A protein surface that mixes charged and nonpolar side chains sets a binder a double task: it must cover the greasy groups closely while replacing the water that it strips from the polar ones. Here the surface belongs to the cell division protein ZapC of Idiomarina loihiensis, and the binder is an antibody Fv. All structures and binding effects are computed, and would need confirming by experiment.

The target sequence is: MESESHWLWLFNTESGKLSVKLSDTDVFDTPYKPSQLVNIHFNEQMMDIEDATTFQIVSETLEAYPADKMPCAPQNAALNATAWCRFGRPQMPQSWHFQKSDISEWPLERRLCELNSGFDQGLFLILDTDDEFATCLLLSEGMQLSAIKSLRQYHVIKVTLNRLLPATVDLALSAQSNWGQQLA

The starting design is: VH: QVQLVQSGAEVKKPGASVKLSCKASGYTFTEYYINWVRQAPGKGLEWIARIYPGSGSTYYNEKFKGRATLTADKSTSTAYMQLSSLRSEDTAVYFCARDTPAYWLYGYFDYWGQGTTVTVSS VL: DIVMTQSPSSLSASVGDRVTITCKASQGISSYVAWYQQKPGKAPKALIYSASTLQSGVPDRFTGSGSGTDFTLTISSLQPEDFADYFCQQHNSYPLTFGGGTKVEIK

Structure prediction before any mutation:
């Protein structure tokens, strides 16, 4: 059994938000309320092995990036990503907030993207893709979508693939890899 | 109990098409991916494509794009693969396999059907 | 396409032996490796995913390890039912690709 299997899903009684009990004294709050979630008929529920494995892989993926290039702690992003993967309600696409790109296909291994609303450009973790859509979790601290609407950190939005932009952190690493290829 | 039951063996001539079925039971059919993998005699495994029965979304290995077509019938919990323009090198056992529903973990096949042998000979 | 190079292609072992099978990816795949067992005339059976996570119902004598490009499946004490073919598979990117297999035979 993995050590993270002692973590529990629950709802914070004051905020009503989905939370993870990490220890007797530590509770991590997600931003997600019951109206955003499904399969939530429990008081407390153990994190299963799939949850723990998802958390670990997301954490490791984000930890590979330089900490000063990331707008959030990898573990916090991974806890929120795991929560949405487990309990998130399927969403209707909301692509109209974002400018189109030239992208028509998105490689599976590219787990970060950026979206541009015309007001802001934010960094997102991709939670799911298919041949038409991507489900994206905001890693940036916030993102203005319109004159009157914003998206808060760790909130999730679904868009068509032609709204995705390559993440700036990935473009910088690709430029460095040309230099590194000469050393291999 | 998760179970994937596949259609029976097929013998085809070159140029023909075949349509294989994979009936799922013991889980919610629309919540898991179904993948198709083949194994030629004495050879390794080769991934063909996958479908998400909940939406009908598909993804094909480029080698099979244009020849393979995946469909799913939610009312019977059955996935189908049609392979056209058959050649002798398409002789293989064709498996369907269930993919875990977690995006960050998918591409891993936790349950497999028993396989369907397709023989292509003149 | 990511090439998975599996070794050895075959090995002979006795019941109780410790068996090690390796798999090398042609590029970094983090921990996105699965391992399968296949007996003659049967479908593959899932053993390990995400390099080291044991599938439910699989005995704990099976362990997986590795990250990046080099991965290992270990059977700590071979049992009679463990004589089979074993395949690694990467699930990092499409197309999904498999190693060439390792036949584990009785000595």

Binder residues carry H: for the heavy chain or L: for the light, and target residues have no prefix. Numbering is sequential along each chain.

The first round makes H:S55Y/H:A102R, in CDR-H2 and CDR-H3. The starting design has no reliable placement on ZapC, so neither old residue has assignable contacts. Relative to the start, the pair is predicted to make an equally poor binder. The variant cannot be placed either, and is set aside.

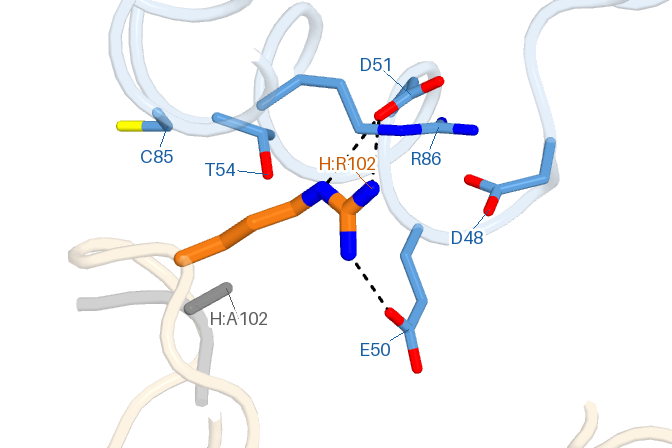
H:A102R is shown with target E50, D51 and R86, the old side chain in gray, the new in orange and the target in blue. Each close-up shows one of several predicted models, with close polar atoms joined by dashes; the description keeps to bonds found in a majority of the models.

Round two applies H:Y52N/H:Y106R to the same loops of the unplaced starting design. As a result, predicted affinity increases greatly, and this becomes the best design so far. H:R106 forms a salt bridge with D128, hydrogen bonds to T129, including its backbone, and lies against L108, while H:N52 only grazes D131. Arginine suits that acidic strand, but removing the bulky H:Y52 could matter as much or more.

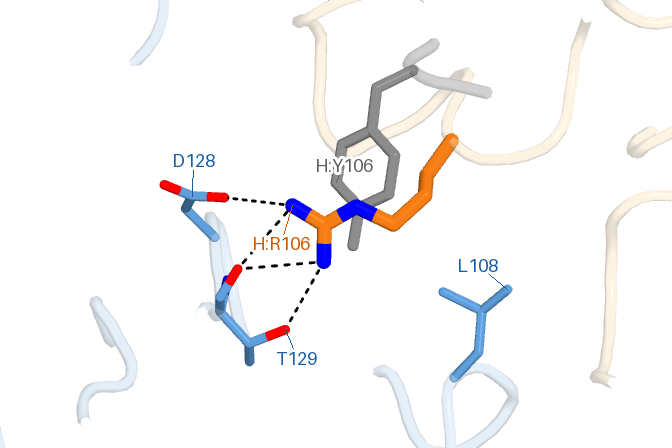
H:Y106R is shown with target L108, D128 and T129.

Round three tries H:S57N/H:R106T/L:Y32L/L:S93Y. Besides H:R106, it replaces H:S57, which hydrogen bonds to D131; L:Y32, which contacts I57, R111 and T61; and L:S93, which rests on E109. Built from the best design so far, the variant is modelled as much the weaker binder. It docks differently, with H:N57 bonding to D128, H:T106 brushing R111, L:L32 meeting E109 and L:Y93 lying along E105, W106 and P107. No single mutation can be blamed for the rearrangement.

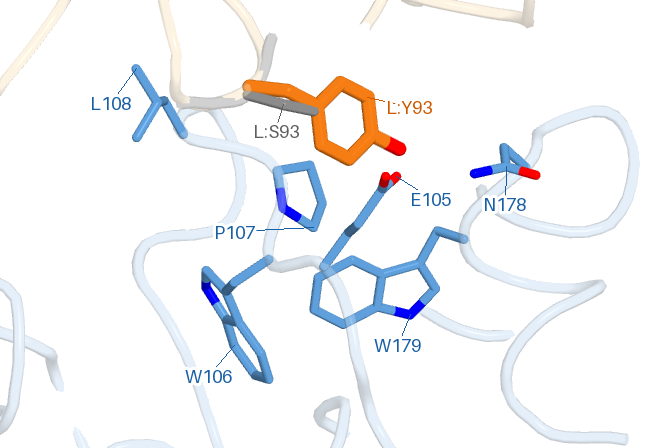
L:S93Y is shown with target E105, W106 and P107, the old binder superimposed on the new.

In round four, H:N52Y/H:D99E/H:R106K alters the asparagine beside D131, an aspartate with no lasting contact, and the arginine paired with D128. Following these mutations, the Fv is expected to bind far less tightly. It has no dependable docking, so contacts cannot explain the loss, although the restored tyrosine is chemically the largest change.

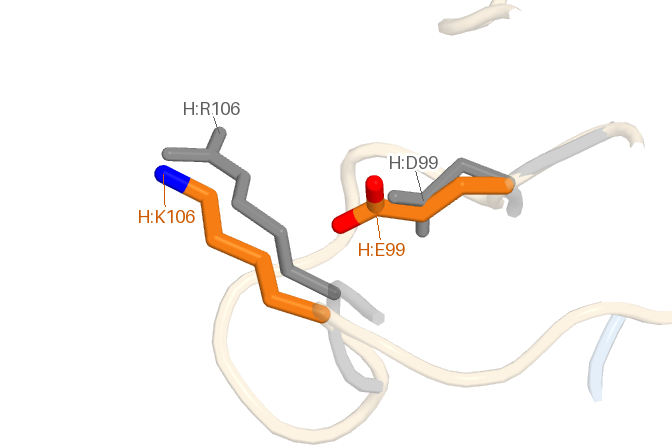
H:D99E/H:R106K is shown on the superimposed binders.

Round five tests H:N52Y/H:T100L/H:R106K, again changing the residues at D131 and D128, now with a threonine that does not engage ZapC. The set gives a computed affinity that is compromised. H:K106 keeps the L108 and T129 contacts but lacks the salt bridge, and neither H:Y52 nor H:L100 holds the target. The hydrogen bonds from H:S55 to D131 and from L:N92 to R111 also vanish, so the tyrosine may be disturbing how neighbouring loops sit.

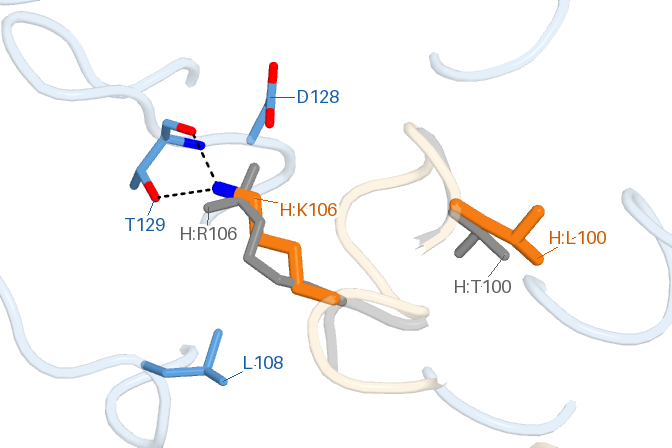
H:T100L/H:R106K is shown with target L108, D128 and T129.

Round six introduces H:N52K/L:Y32D/L:T53I. H:N52 skims D131, L:Y32 lies on I57 and R111 and bonds to T61, and L:T53 touches I49 and bonds to target T53. Predicted binding is severely impaired, and no trustworthy complex emerges. Plausibly, aspartate is a poor substitute for a ring against nonpolar I57, and isoleucine cannot supply threonine's hydrogen bond, but the effects are not separated.

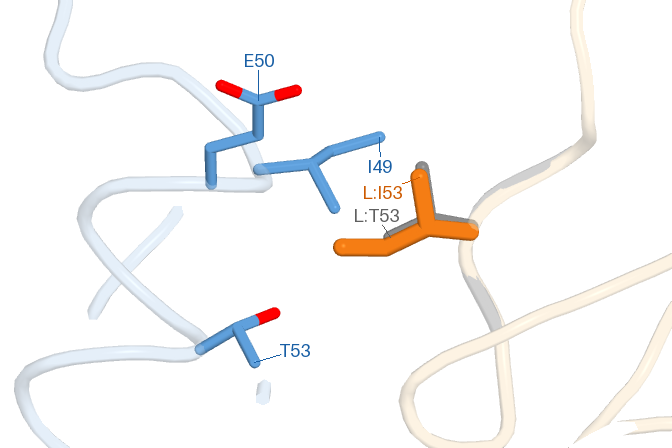
L:T53I is shown with target I49, E50 and T53, the binders superimposed.

In round seven, H:N52Y/H:L105F/H:R106K changes the residues at D131 and D128 together with a leucine in glancing contact with target T53. Relative to the best design so far, it is predicted to make a far poorer binder, with no settled placement. The shared H:N52Y/H:R106K pair now looks more suspect than its varying companions, though either member could be responsible.

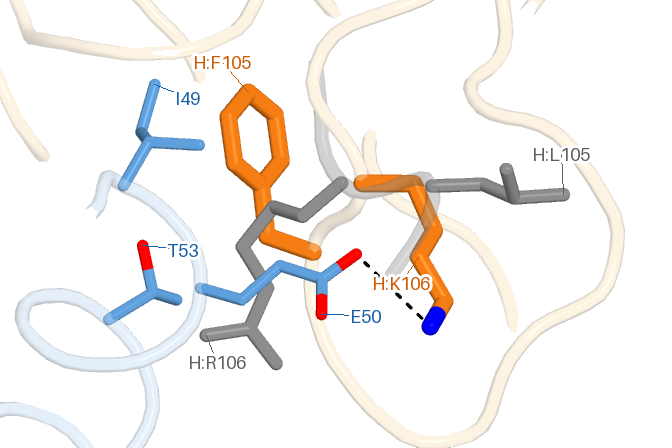
H:L105F/H:R106K is shown with target I49, E50 and T53, the binders superimposed.

Round eight, still working from the round two design, makes H:S55R/H:K65Q/H:A102K/H:Y108W/L:L96Y. Of the old residues only H:S55 steadily engages ZapC, through a hydrogen bond to D131. Computed affinity increases, and the whole set is carried forward.

H:R55 forms salt bridges with D130 and E132 and leans on F133, while H:K102 pairs with E50 and D51. L:Y96 covers L108, H:W108 just reaches E50, and the framework residue H:Q65 stays uninvolved. Elsewhere H:R50 gains a salt bridge to D131, and H:Y103 and H:W104 gain hydrogen bonds to R111 and the I126 backbone, although H:R106 and L:Y32 give up some contacts. Matching positive charges to separate acidic patches is the likeliest benefit, but no mutation is tested alone.

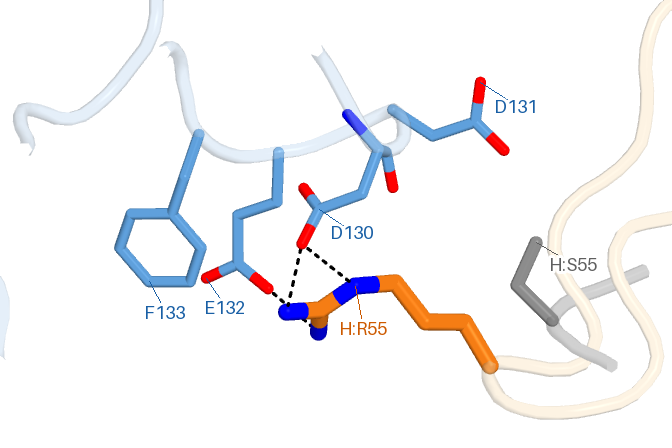
H:S55R is shown with target D130, D131, E132 and F133.

Round nine makes L:K24Q/L:Q55Y, at CDR-L1 and CDR-L2 positions that have no persistent contact with ZapC. The variant is modelled as neither stronger nor weaker, and is not kept. The new residues also stay off the target. A few contacts lapse elsewhere, including the H:K102 salt bridge to E50, which suggests that this pairing is not indispensable.

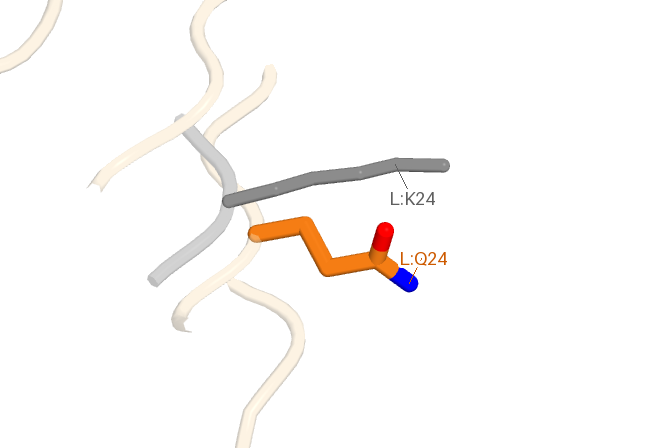
L:K24Q is shown with no target residue near enough to draw.

In round ten, H:N52K/H:S57Y replaces the asparagine at the fringe of D130 and D131 and the serine bonded to D131. With these mutations the Fv is expected to bind slightly more tightly, and it becomes the best design so far. H:Y57 spreads over D131 and E132 and hydrogen bonds to the latter, while H:K52 finds no steady partner. H:Y103 gains a bond to the R110 backbone, but H:R55 loses its D130 salt bridge and its F133 contact. The small net gain may reflect broader packing or extra positive charge near the acidic loop.

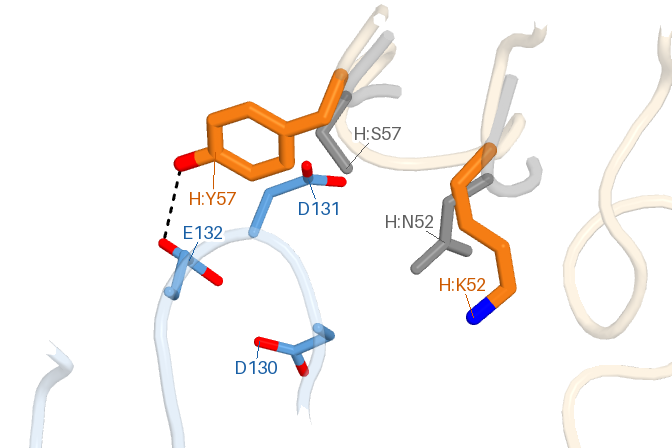
H:N52K/H:S57Y is shown with target D130, D131 and E132.

Round eleven makes H:R106K alone, replacing the arginine that pairs with D128 and bonds to the T129 backbone. The mutation gives a predicted affinity that is conserved, and the arginine stays. H:K106 only brushes L108 and T129, so the salt bridge appears dispensable in this background. That shifts suspicion for the earlier losses toward H:N52Y, although the newer interface may simply tolerate lysine better.

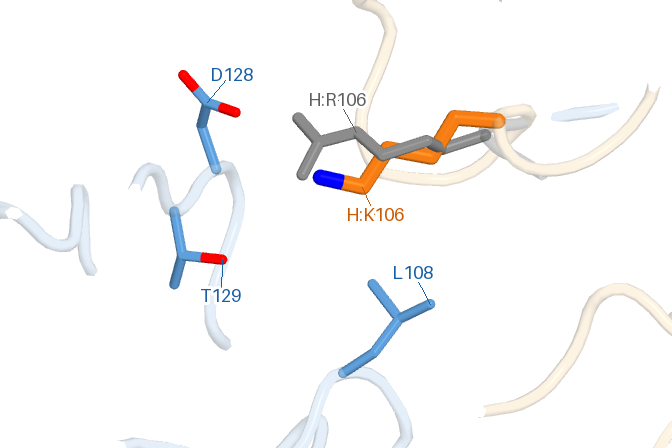
H:R106K is shown with target L108, D128 and T129.

Round twelve tries H:Y33W/H:K52Y/H:Y57S. H:Y33 lightly touches T129 and D130, H:K52 has no fixed partner, and H:Y57 covers D131 and E132. Modelled binding is greatly impaired, and the Fv can no longer be placed with confidence. Serine at H:57 served in earlier designs, so crowding by the new aromatic residues is the more plausible cause, though there are no contacts to confirm it.

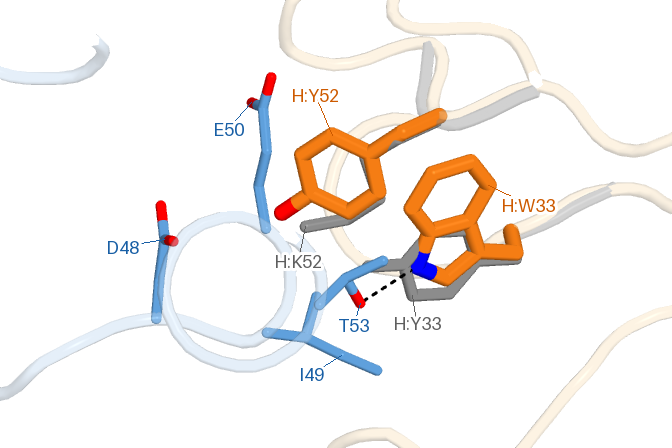
H:Y33W/H:K52Y is shown with target D48, I49, E50 and T53, the binders superimposed.

In round thirteen, H:K102R/L:K24Q changes the lysine paired with E50 and another that lies off the interface. Relative to the best design so far, it is predicted to make an equivalent binder, and is not adopted. H:R102 bridges both E50 and D51 but also approaches R86, whose like charge may cancel the added attraction.

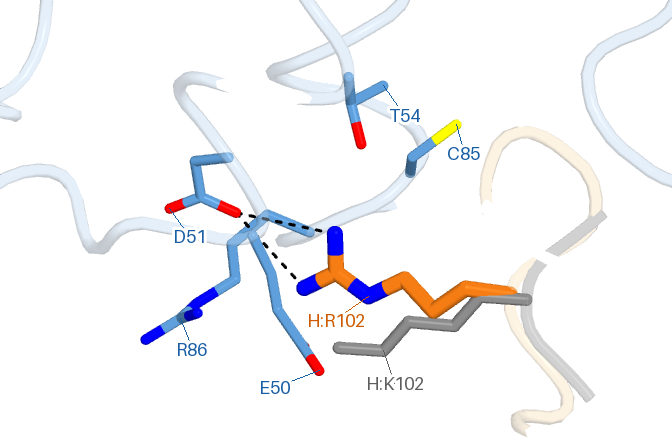
H:K102R is shown with target E50, D51 and R86.

Round fourteen makes H:Y57D/L:S93H, at the tyrosine on D131 and E132 and the serine on E109. Computed affinity holds, and the best design so far is unchanged. L:H93 still rests on E109, while H:D57 sits against the like-charged D131. H:R50 loses its salt bridge there, but H:R55 now pairs with D130 and D131, which may compensate.

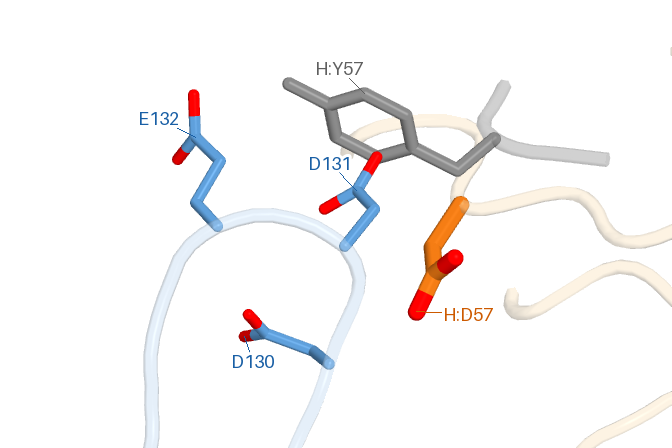
H:Y57D is shown with target D130, D131 and E132.

The best design overall comes from round ten and is predicted to bind far better than the start, through a confidently modelled interface. It carries H:Y52K/H:S55R/H:S57Y/H:K65Q/H:A102K/H:Y106R/H:Y108W/L:L96Y.

Its sequence is: VH: QVQLVQSGAEVKKPGASVKLSCKASGYTFTEYYINWVRQAPGKGLEWIARIKPGRGYTYYNEKFQGRATLTADKSTSTAYMQLSSLRSEDTAVYFCARDTPKYWLRGWFDYWGQGTTVTVSS VL: DIVMTQSPSSLSASVGDRVTITCKASQGISSYVAWYQQKPGKAPKALIYSASTLQSGVPDRFTGSGSGTDFTLTISSLQPEDFADYFCQQHNSYPYTFGGGTKVEIK

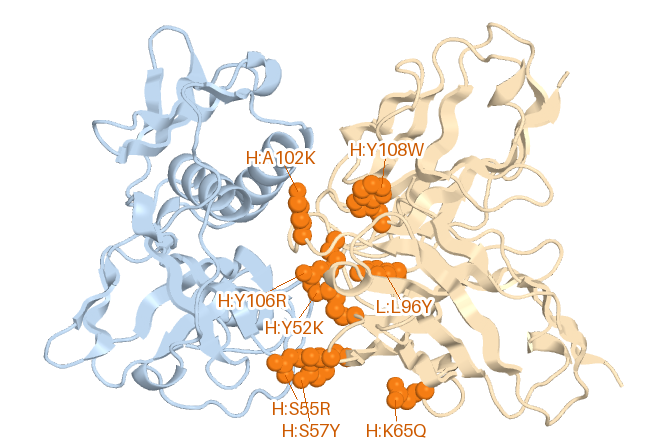
The whole complex is shown with ZapC in pale blue, the Fv in pale orange and the side chains that differ from the start as orange spheres.

The predictions favor an aromatic centre flanked by positive charge. In the centre, H:W104 lies among I57, V58, T61, L125 and L127, and H:Y103 spans L108, R111 and the strand from I126 to D128. Both also bond to target backbone, though neither is tested by mutation. The light chain extends this surface with L:Y32 on I57 and R111, L:Y94 and L:Y96 on L108, and the small hydroxyl residues L:S31 and L:T53 bonding to E60 and target T53.

On the flanks, the predictions favor basic side chains facing carboxylates: H:R50 at D131, H:R55 at E132, H:K102 at E50 and H:R106 at D128. In the developed interface, lysine and arginine serve about equally at H:102 and H:106, and H:57 accepts quite different chemistries. The clearest thing to avoid is tyrosine at H:52, since every design carrying it fares poorly, although it is never changed alone. Replacing L:Y32 also accompanies large predicted losses, again only in combination with other mutations.